# Side-chain replacements in a nanobody against a Sphingobacteriaceae sensory transduction regulator

The surface this nanobody covered on its target, a sensory transduction regulator from Sphingobacteriaceae, included a helical face of alanine, methionine and tyrosine. Acidic side chains flanked it, supplied by that helix, by another helix, and by a strand running into a loop.

Target sequence: MAKSATSKAHQKQLELIYNYLEEDGWSMAVQPPDTDNPYHRITADIDAEDDDSEVLWKIELSLMPITAANLTDVSIIQCFIPLANKFTTLLKPELFEMLVKINTNLPIVGFGFMDEFNLLYYKHNLMLPNNFTDTDGLILSESLAMIAYLISTFTTPIVQVATGLKTMRDSIAQMQHNNSFS

Starting nanobody: QVQLQESGGGLVQAGDSLRLSCAASGRTSSLQIMGWFRQAPGKEREFVAGIIRFGDDTHYADFVKGRFTISRDNVKNTVYLQMNSLKPEDTAVYYCAASFRPRISTSPESYNYWGQGTQVTVSS

Backbone model:
Amino acid sequence: MAKSATSKAHQKQLELIYNYLEEDGWSMAVQPPDTDNPYHRITADIDAEDDDSEVLWKIELSLMPITAANLTDVSIIQCFIPLANKFTTLLKPELFEMLVKINTNLPIVGFGFMDEFNLLYYKHNLMLPNNFTDTDGLILSESLAMIAYLISTFTTPIVQVATGLKTMRDSIAQMQHNNSFS
Amino acid sequence: QVQLQESGGGLVQAGDSLRLSCAASGRTSSLQIMGWFRQAPGKEREFVAGIIRFGDDTHYADFVKGRFTISRDNVKNTVYLQMNSLKPEDTAVYYCAASFRPRISTSPESYNYWGQGTQVTVSS
């Protein structure tokens, strides 16, 4: 679906979302429209640094331009995270099977792969009322927290299988040993 | 926006056990990690243990060596530190800390919120 310019109503919704999430302690930024992305986005940073590595993820939030006549009082918020691209070695059958196995066990879904861009991503869409309340903000903030956990837990195992650094069997066994996968 | 309140400290004898609690209140939906640090007089604050909000991942400092256990009650938004086989070297103020990061870090700079601390004193 081609992205289109964000309506003024949706821009106001993004401002309310931005403010709520910033008050919850998310590190927020505005991403204005550009040549490749003609729509407004906001981002929440995920600093996944631990003692051994430094990883920064950006969750992109945007409102989908839905024109269906039957959506009257809700908007769809897309949470999108580009995770990895530019693979020098890519084992697609193994990657696709790994994605299915991981997604089957997620509480919110999911990881995907855009073949035309060689892009591993995480995407989750939510329907929220146009009249944004604190309850909607809570749902969104909890969703972002869960997404941050999921991408920090599963991205490396997926990439290792996709590039042949580990077999799927070994990767799953390691995650089961760590209690991050059942 | 988040308040952390420790409890359970006190004076005990070497070999005794204590259980520390840390209750989180306020806007907690963005928190990923809760953990414990300690600070003895004249020393820097040091990591003791951490637990991830989702899943069962925990991390312990080397000096813990199985004597301490961190656990979490998600309904109460409370984290516990069960401290067994206490030694005089464990004497310190114990601080609860919380972080937005999804991975446990031993660096105090990685934690966004801190409690006031609870004193643990272990006599010989």

All structures and binding changes described here were predicted by computation, and none was observed experimentally. Each candidate was made from the incumbent, the best design at that point, and compared with it. Numbering is sequential along each chain and follows no antibody scheme.

## R27T/S29T/I104F

R27T/S29T/I104F reduced predicted binding. In CDR1, Arg27 had formed salt bridges with the target's Glu23 and Asp24 and a hydrogen bond to its Tyr20 backbone, whereas Thr27 only rested against Asp24. Thr29 lost serine's hydrogen bonds to target Asp24 and Ser141, and binder position 104 in CDR3 stayed peripheral. The missing polar contacts were a plausible cause.

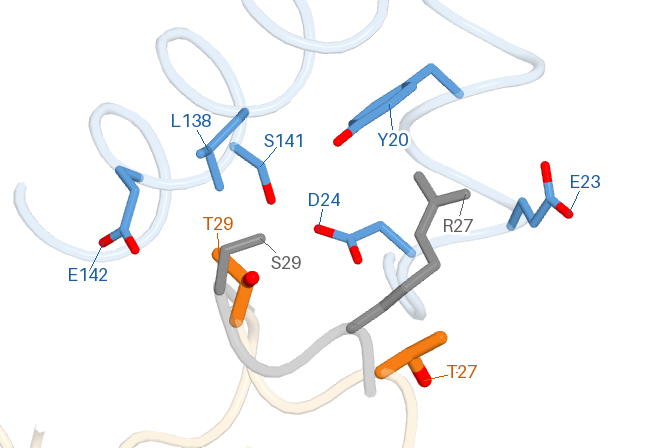
S29T and R27T, with old side chains gray and new ones orange, beside target Tyr20, Glu23, Asp24, Ser141 and Glu142 in blue. Each close-up shows one of several predicted models, with close polar atoms joined by dashes; the text follows the consensus of the predictions, so the two can differ.

## S29F/I52V

Predicted binding was greatly reduced by S29F/I52V. Phenylalanine put a bulky ring where Ser29 had fitted among target Asp24, Ser141 and Glu142, while valine shortened a CDR2 side chain that had leaned on target Tyr149. The complex could not be modelled reliably, so crowding remained only an inference.

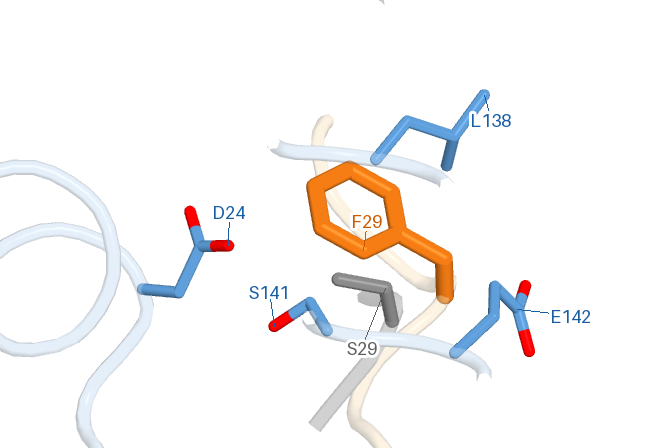
S29F near target Asp24, Leu138, Ser141 and Glu142.

## R27K/S29D

R27K/S29D sharply reduced predicted binding, and no dependable binding geometry emerged. Lysine kept the charge of binder Arg27 but lacked its broad hydrogen-bonding group. Asp29 may have been repelled by target Asp24 and Glu142, although the two effects could not be separated.

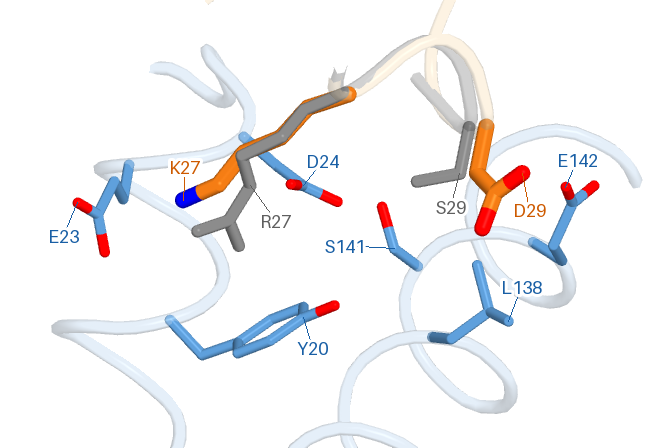
S29D and R27K laid onto the incumbent's pose, near target Tyr20, Glu23, Asp24 and Glu142.

## S29K

On its own, S29K reduced predicted binding. Lys29 lay against target Leu138 and gave up the hydrogen bonds to Asp24 and Ser141. The binder's Gln1 and Arg27 also lost hydrogen bonds to the target backbone. Even among acidic neighbours, a positive charge apparently could not make up for a poorer fit.

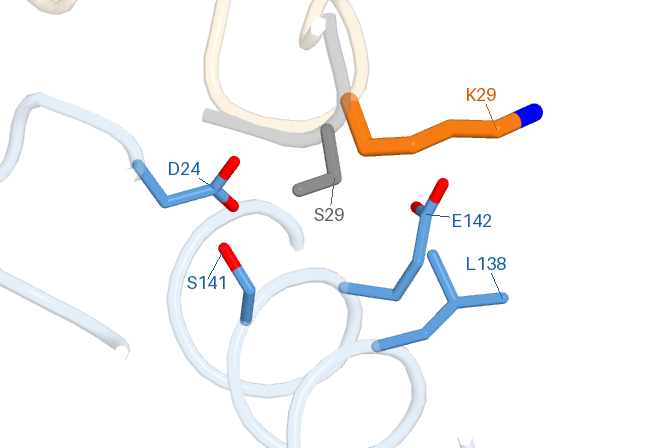
S29K among target Asp24, Leu138, Ser141 and Glu142.

## F54W/S105L/T106L

With F54W/S105L/T106L, predicted binding was heavily reduced. Phe54 in CDR2 had covered target Ala145, Met146 and Tyr149. In CDR3, Thr106 had hydrogen-bonded to target Asp51, which Ser105 only grazed. The candidate's placement was uncertain, but tryptophan may have been too large, and leucine side chains offered an aspartate no polar partner.

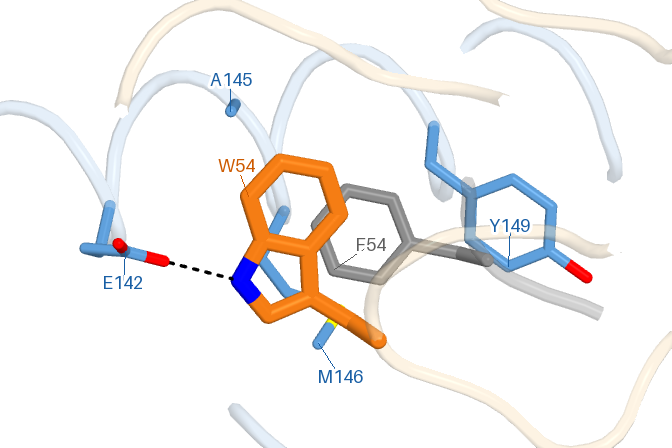
F54W beside target Glu142, Ala145, Met146 and Tyr149.

## S29I/R53Q

The S29I/R53Q candidate showed a large reduction in predicted binding. It removed both the hydroxyl of binder Ser29 and the charge that had paired CDR2's Arg53 with target Glu142. Either loss could have mattered, and there was no trustworthy structure to show new contacts.

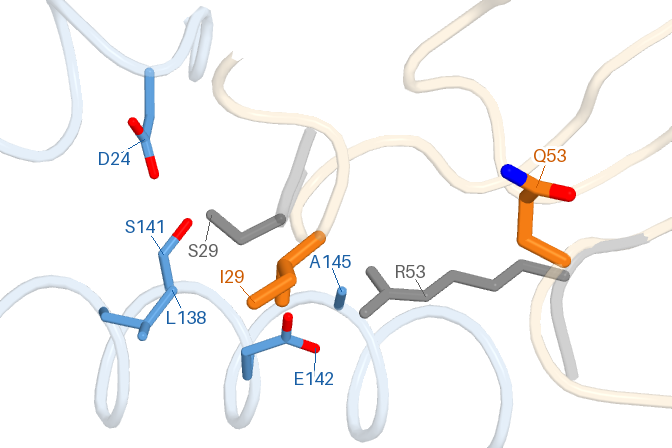
S29I and R53Q overlaid on the incumbent's pose, near target Asp24, Ser141, Glu142 and Ala145.

## F54L/P102Y/S105D

F54L/P102Y/S105D reduced predicted binding severely, leaving the binding mode unresolved. Pro102 in CDR3 had nestled among target Ile46, Ala48, Ala148 and Ser152, a space probably too tight for tyrosine. The candidate also lost the Phe54 ring and placed a negative charge near target Asp51.

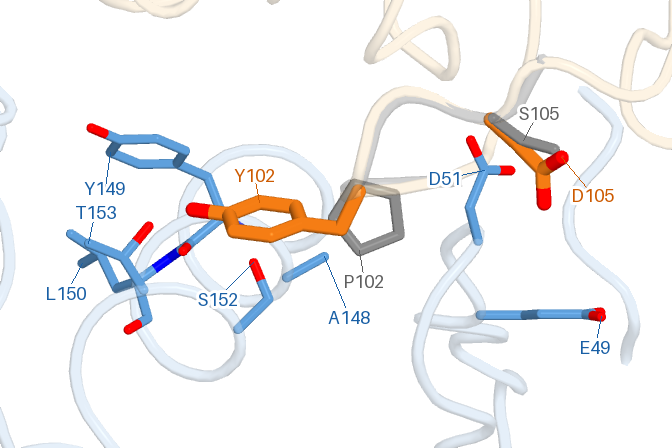
P102Y and S105D laid onto the incumbent's pose, near target Glu49, Asp51, Ala148, Tyr149 and Ser152.

## F54L

Predicted binding was reduced by F54L alone. Leu54 still touched target Ala145 and Met146 but no longer reached Tyr149, and binder Gln1 lost contact with target Glu23. Hydrophobicity alone seemed insufficient here, perhaps because a flat ring covered the helix better.

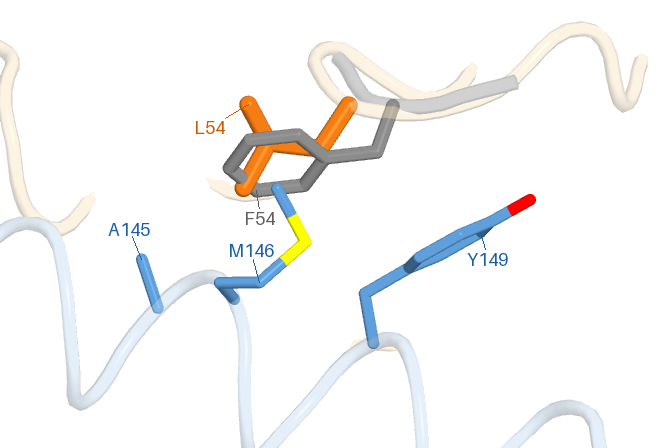
F54L against target Ala145, Met146 and Tyr149.

## Q32Y

The single replacement Q32Y greatly reduced predicted binding. Gln32 in CDR1 had sat against target Ala145, whose small side chain allows a close approach to the helix. No convincing complex was obtained with tyrosine, whose rigid ring may have obstructed that approach.

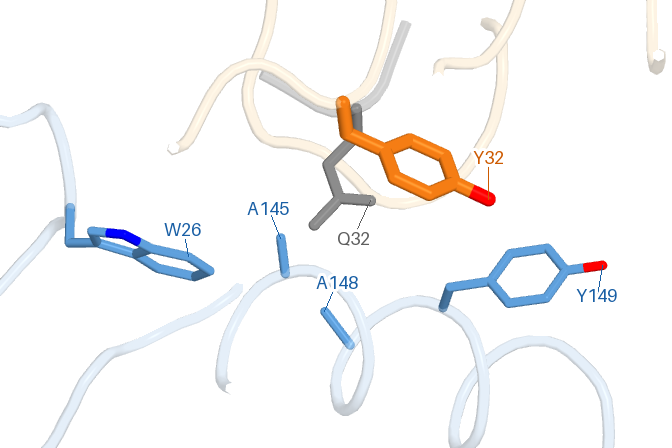
Q32Y near target Trp26, Ala145, Ala148 and Tyr149.

## P102M

P102M left predicted binding essentially unchanged. Met102 kept proline's packing partners, reached target Tyr149, and formed a backbone hydrogen bond with target Asp47. Meanwhile, binder Ser29 exchanged its hydrogen bonds to target Asp24 and Ser141 for one to Glu142. The added contacts brought no clear net benefit, and the starting design remained the incumbent.

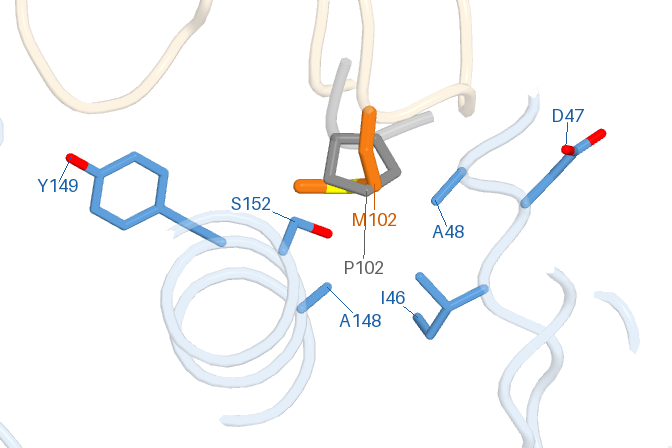
P102M among target Ile46, Asp47, Ala48, Ala148, Tyr149 and Ser152.

## R53I/I104N

For R53I/I104N, predicted binding was drastically reduced, and the nanobody could not be placed with any certainty. Isoleucine had no charge with which to keep the salt bridge between binder Arg53 and target Glu142. Because binder Ile104 had only brushed target Asp50, the lost charge pair was the likelier cause, though asparagine could also have unsettled CDR3.

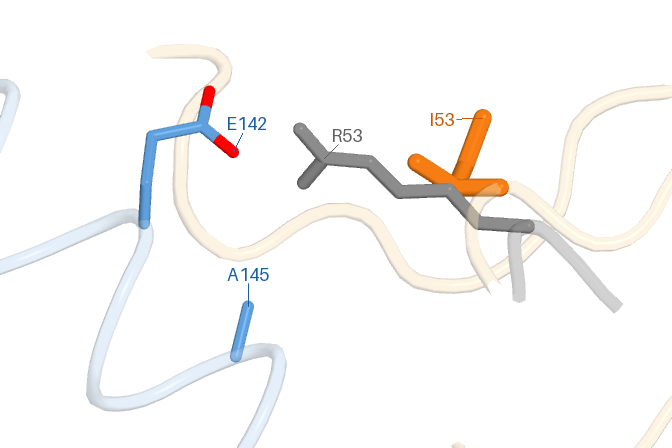
R53I beside target Glu142 and Ala145.

## P102V

P102V improved predicted binding, and this candidate became the incumbent. Val102 filled the same pocket as proline and added a backbone hydrogen bond with target Asp47, plausibly because valine has the amide hydrogen that proline lacks. Binder Arg103 also gained a hydrogen bond to the target's Ala48 backbone. Methionine had made the Asp47 bond too, so valine's advantage may have depended on its compact, branched shape, which favors an extended backbone.

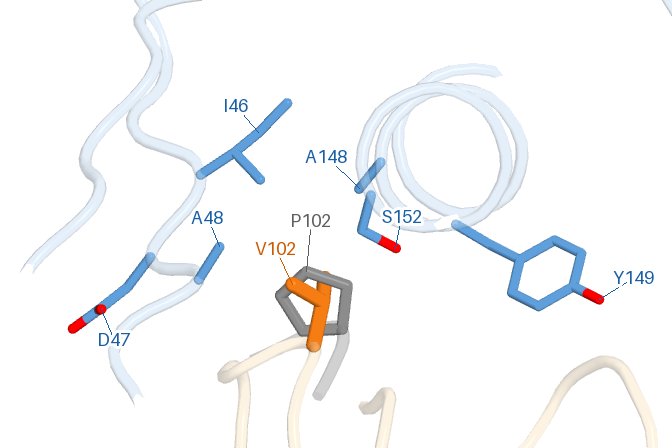
P102V among target Ile46, Asp47, Ala48, Ala148 and Ser152.

## F100R/V102Q/R103W

The CDR3 replacements F100R/V102Q/R103W reduced predicted binding. Where Phe100 had rested on target Gly25, Arg100 hydrogen-bonded to that residue's backbone. Gln102 retained valine's contacts but put a polar amide in a largely nonpolar pocket. Trp103 spread over target Asp47, Ala48, Glu49 and Glu54, giving up arginine's charge and its hydrogen bond to Ala48. Burying the amide or covering acids with a neutral ring could have been costly, but neither was tested alone.

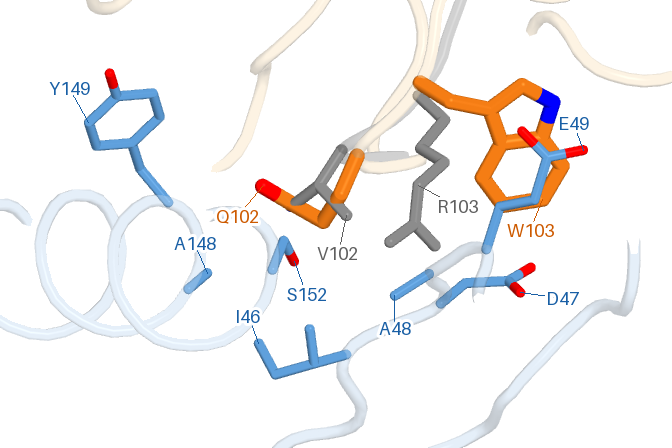
V102Q and R103W near target Ile46, Asp47, Ala48, Glu49, Ala148 and Ser152.

## G55N/R103K

After G55N/R103K, predicted binding was about the same, and neither replacement was kept. Asn55 in CDR2 settled against target Tyr149, which glycine had scarcely reached. Lys103 lay along target Ala48 and Asp50 but lost arginine's hydrogen bond to the Ala48 backbone. Small gains and losses may have cancelled, with lysine preserving the positive charge beside the acidic loop.

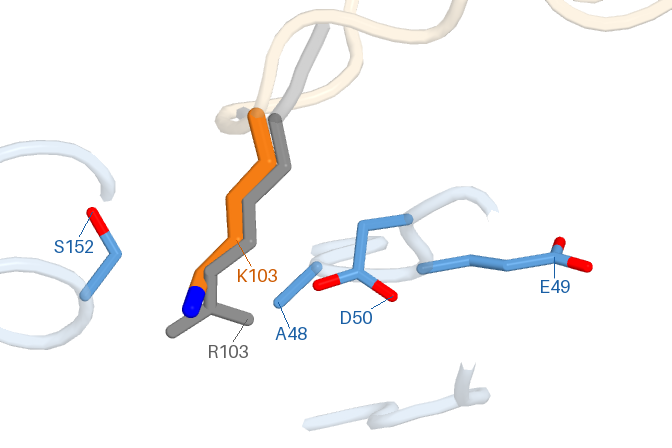
R103K beside target Ala48, Glu49, Asp50 and Ser152.

## I33T/F100K

I33T/F100K improved predicted binding, and both replacements joined P102V in the incumbent. Lys100 turned phenylalanine's simple packing on target Gly25 into hydrogen bonds with the Gly25 backbone and target Ser27. Binder Asp56 also gained a hydrogen bond to target Asn179. Position 33 in CDR1 made no lasting target contact before or after, so lysine offered the more direct explanation, although threonine might have helped by altering how the loops sat.

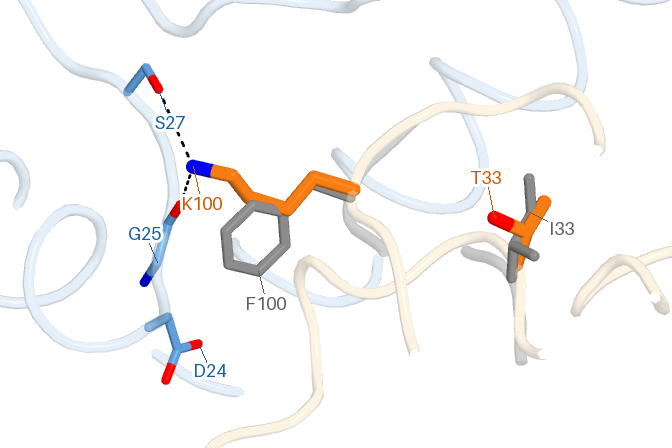
F100K and I33T, shown with target Asp24, Gly25 and Ser27.

## F54V

With F54V, predicted binding was reduced. Val54 still touched target Ala145, Met146 and Tyr149, and binder Asp57 gained a hydrogen bond to Tyr149. However, binder Gln32, Asp56 and Lys100 lost their hydrogen bonds to target Ala145, Asn179 and Ser27, respectively. Taken with F54L, this suggested that merely reaching these helix residues was not enough, and that the broad phenyl ring helped seat the neighbouring loops.

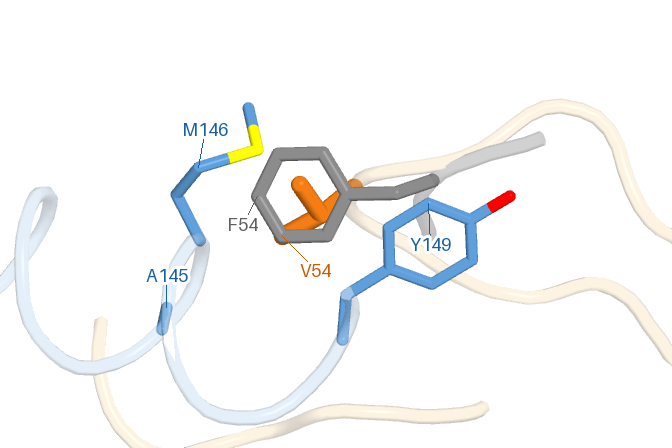
F54V against target Ala145, Met146 and Tyr149.

## S29G/L31I/Q32L

The CDR1 replacements S29G/L31I/Q32L improved predicted binding and were carried forward. Gly29 gave up serine's hydrogen bond to target Glu142 and only skimmed the surface, but neighbouring binder Ser30 gained hydrogen bonds to the backbones of target Asp24 and Gly25. Glycine's small size and flexibility may have let the loop settle more closely. Leu32 lost glutamine's hydrogen bond to the target Ala145 backbone while keeping the packing, now with a nonpolar side chain suited to alanine. Binder position 31 had no persistent target contact in either form. None of the three could be credited separately.

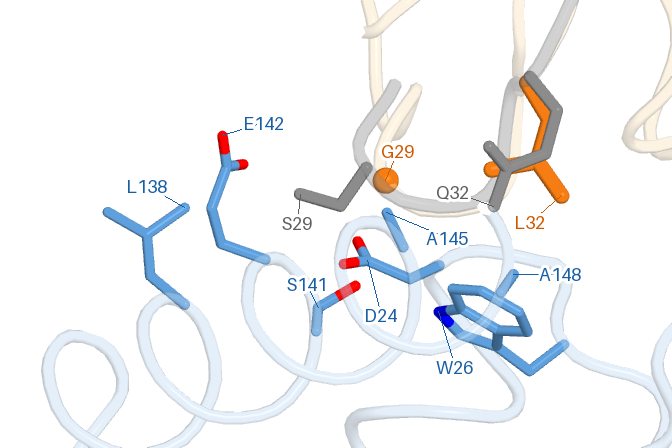
S29G and Q32L near target Asp24, Trp26, Ser141, Glu142, Ala145 and Ala148.

## S29G/L31I/Q32L/I33T/F100K/P102V together

The best design overall carried these six replacements. Its predicted binding was greatly improved over the starting nanobody, and its interface was modelled with confidence.

Final nanobody: QVQLQESGGGLVQAGDSLRLSCAASGRTGSILTMGWFRQAPGKEREFVAGIIRFGDDTHYADFVKGRFTISRDNVKNTVYLQMNSLKPEDTAVYYCAASKRVRISTSPESYNYWGQGTQVTVSS

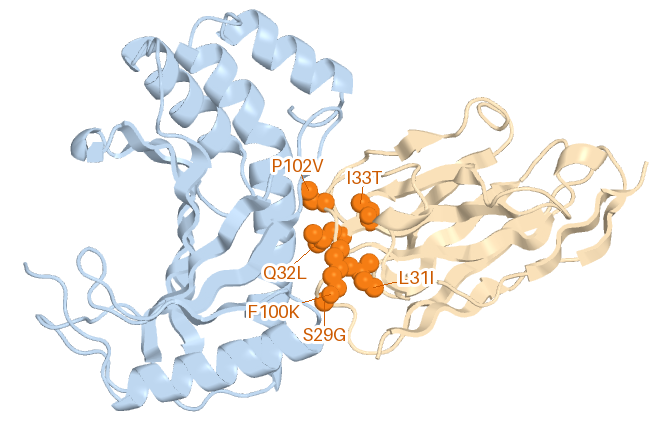
The whole final complex, with the target pale blue, the binder pale orange and the side chains that differ from the start as orange spheres.

The predictions favored a binder with a snug nonpolar centre and a positively charged rim. In the centre, binder Leu32, Ile52 and Phe54 covered the target helix at Ala145, Met146 and Tyr149, with phenylalanine preferred to leucine or valine at 54. Binder position 102 did best with compact valine, which filled its pocket while pairing with the backbone of target Asp47.

Around the rim, binder Arg27 formed salt bridges with target Glu23 and Asp24, Arg53 with Glu142, Arg101 with Asp47 and Glu49, and Arg103 with Asp50. Arg101 was never varied, and lysine appeared tolerable at 103. Binder Ser30 and Lys100 supplied hydrogen bonds to the target backbone around Gly25, and position 29 was best kept as small as glycine or serine.

The predictions disfavored larger side chains at binder position 29 and tyrosine at 32. They also went against candidates that removed arginine from 27 or 53, put tryptophan at 54 or 103, or placed tyrosine or glutamine at 102, although those warnings came only from combined replacements.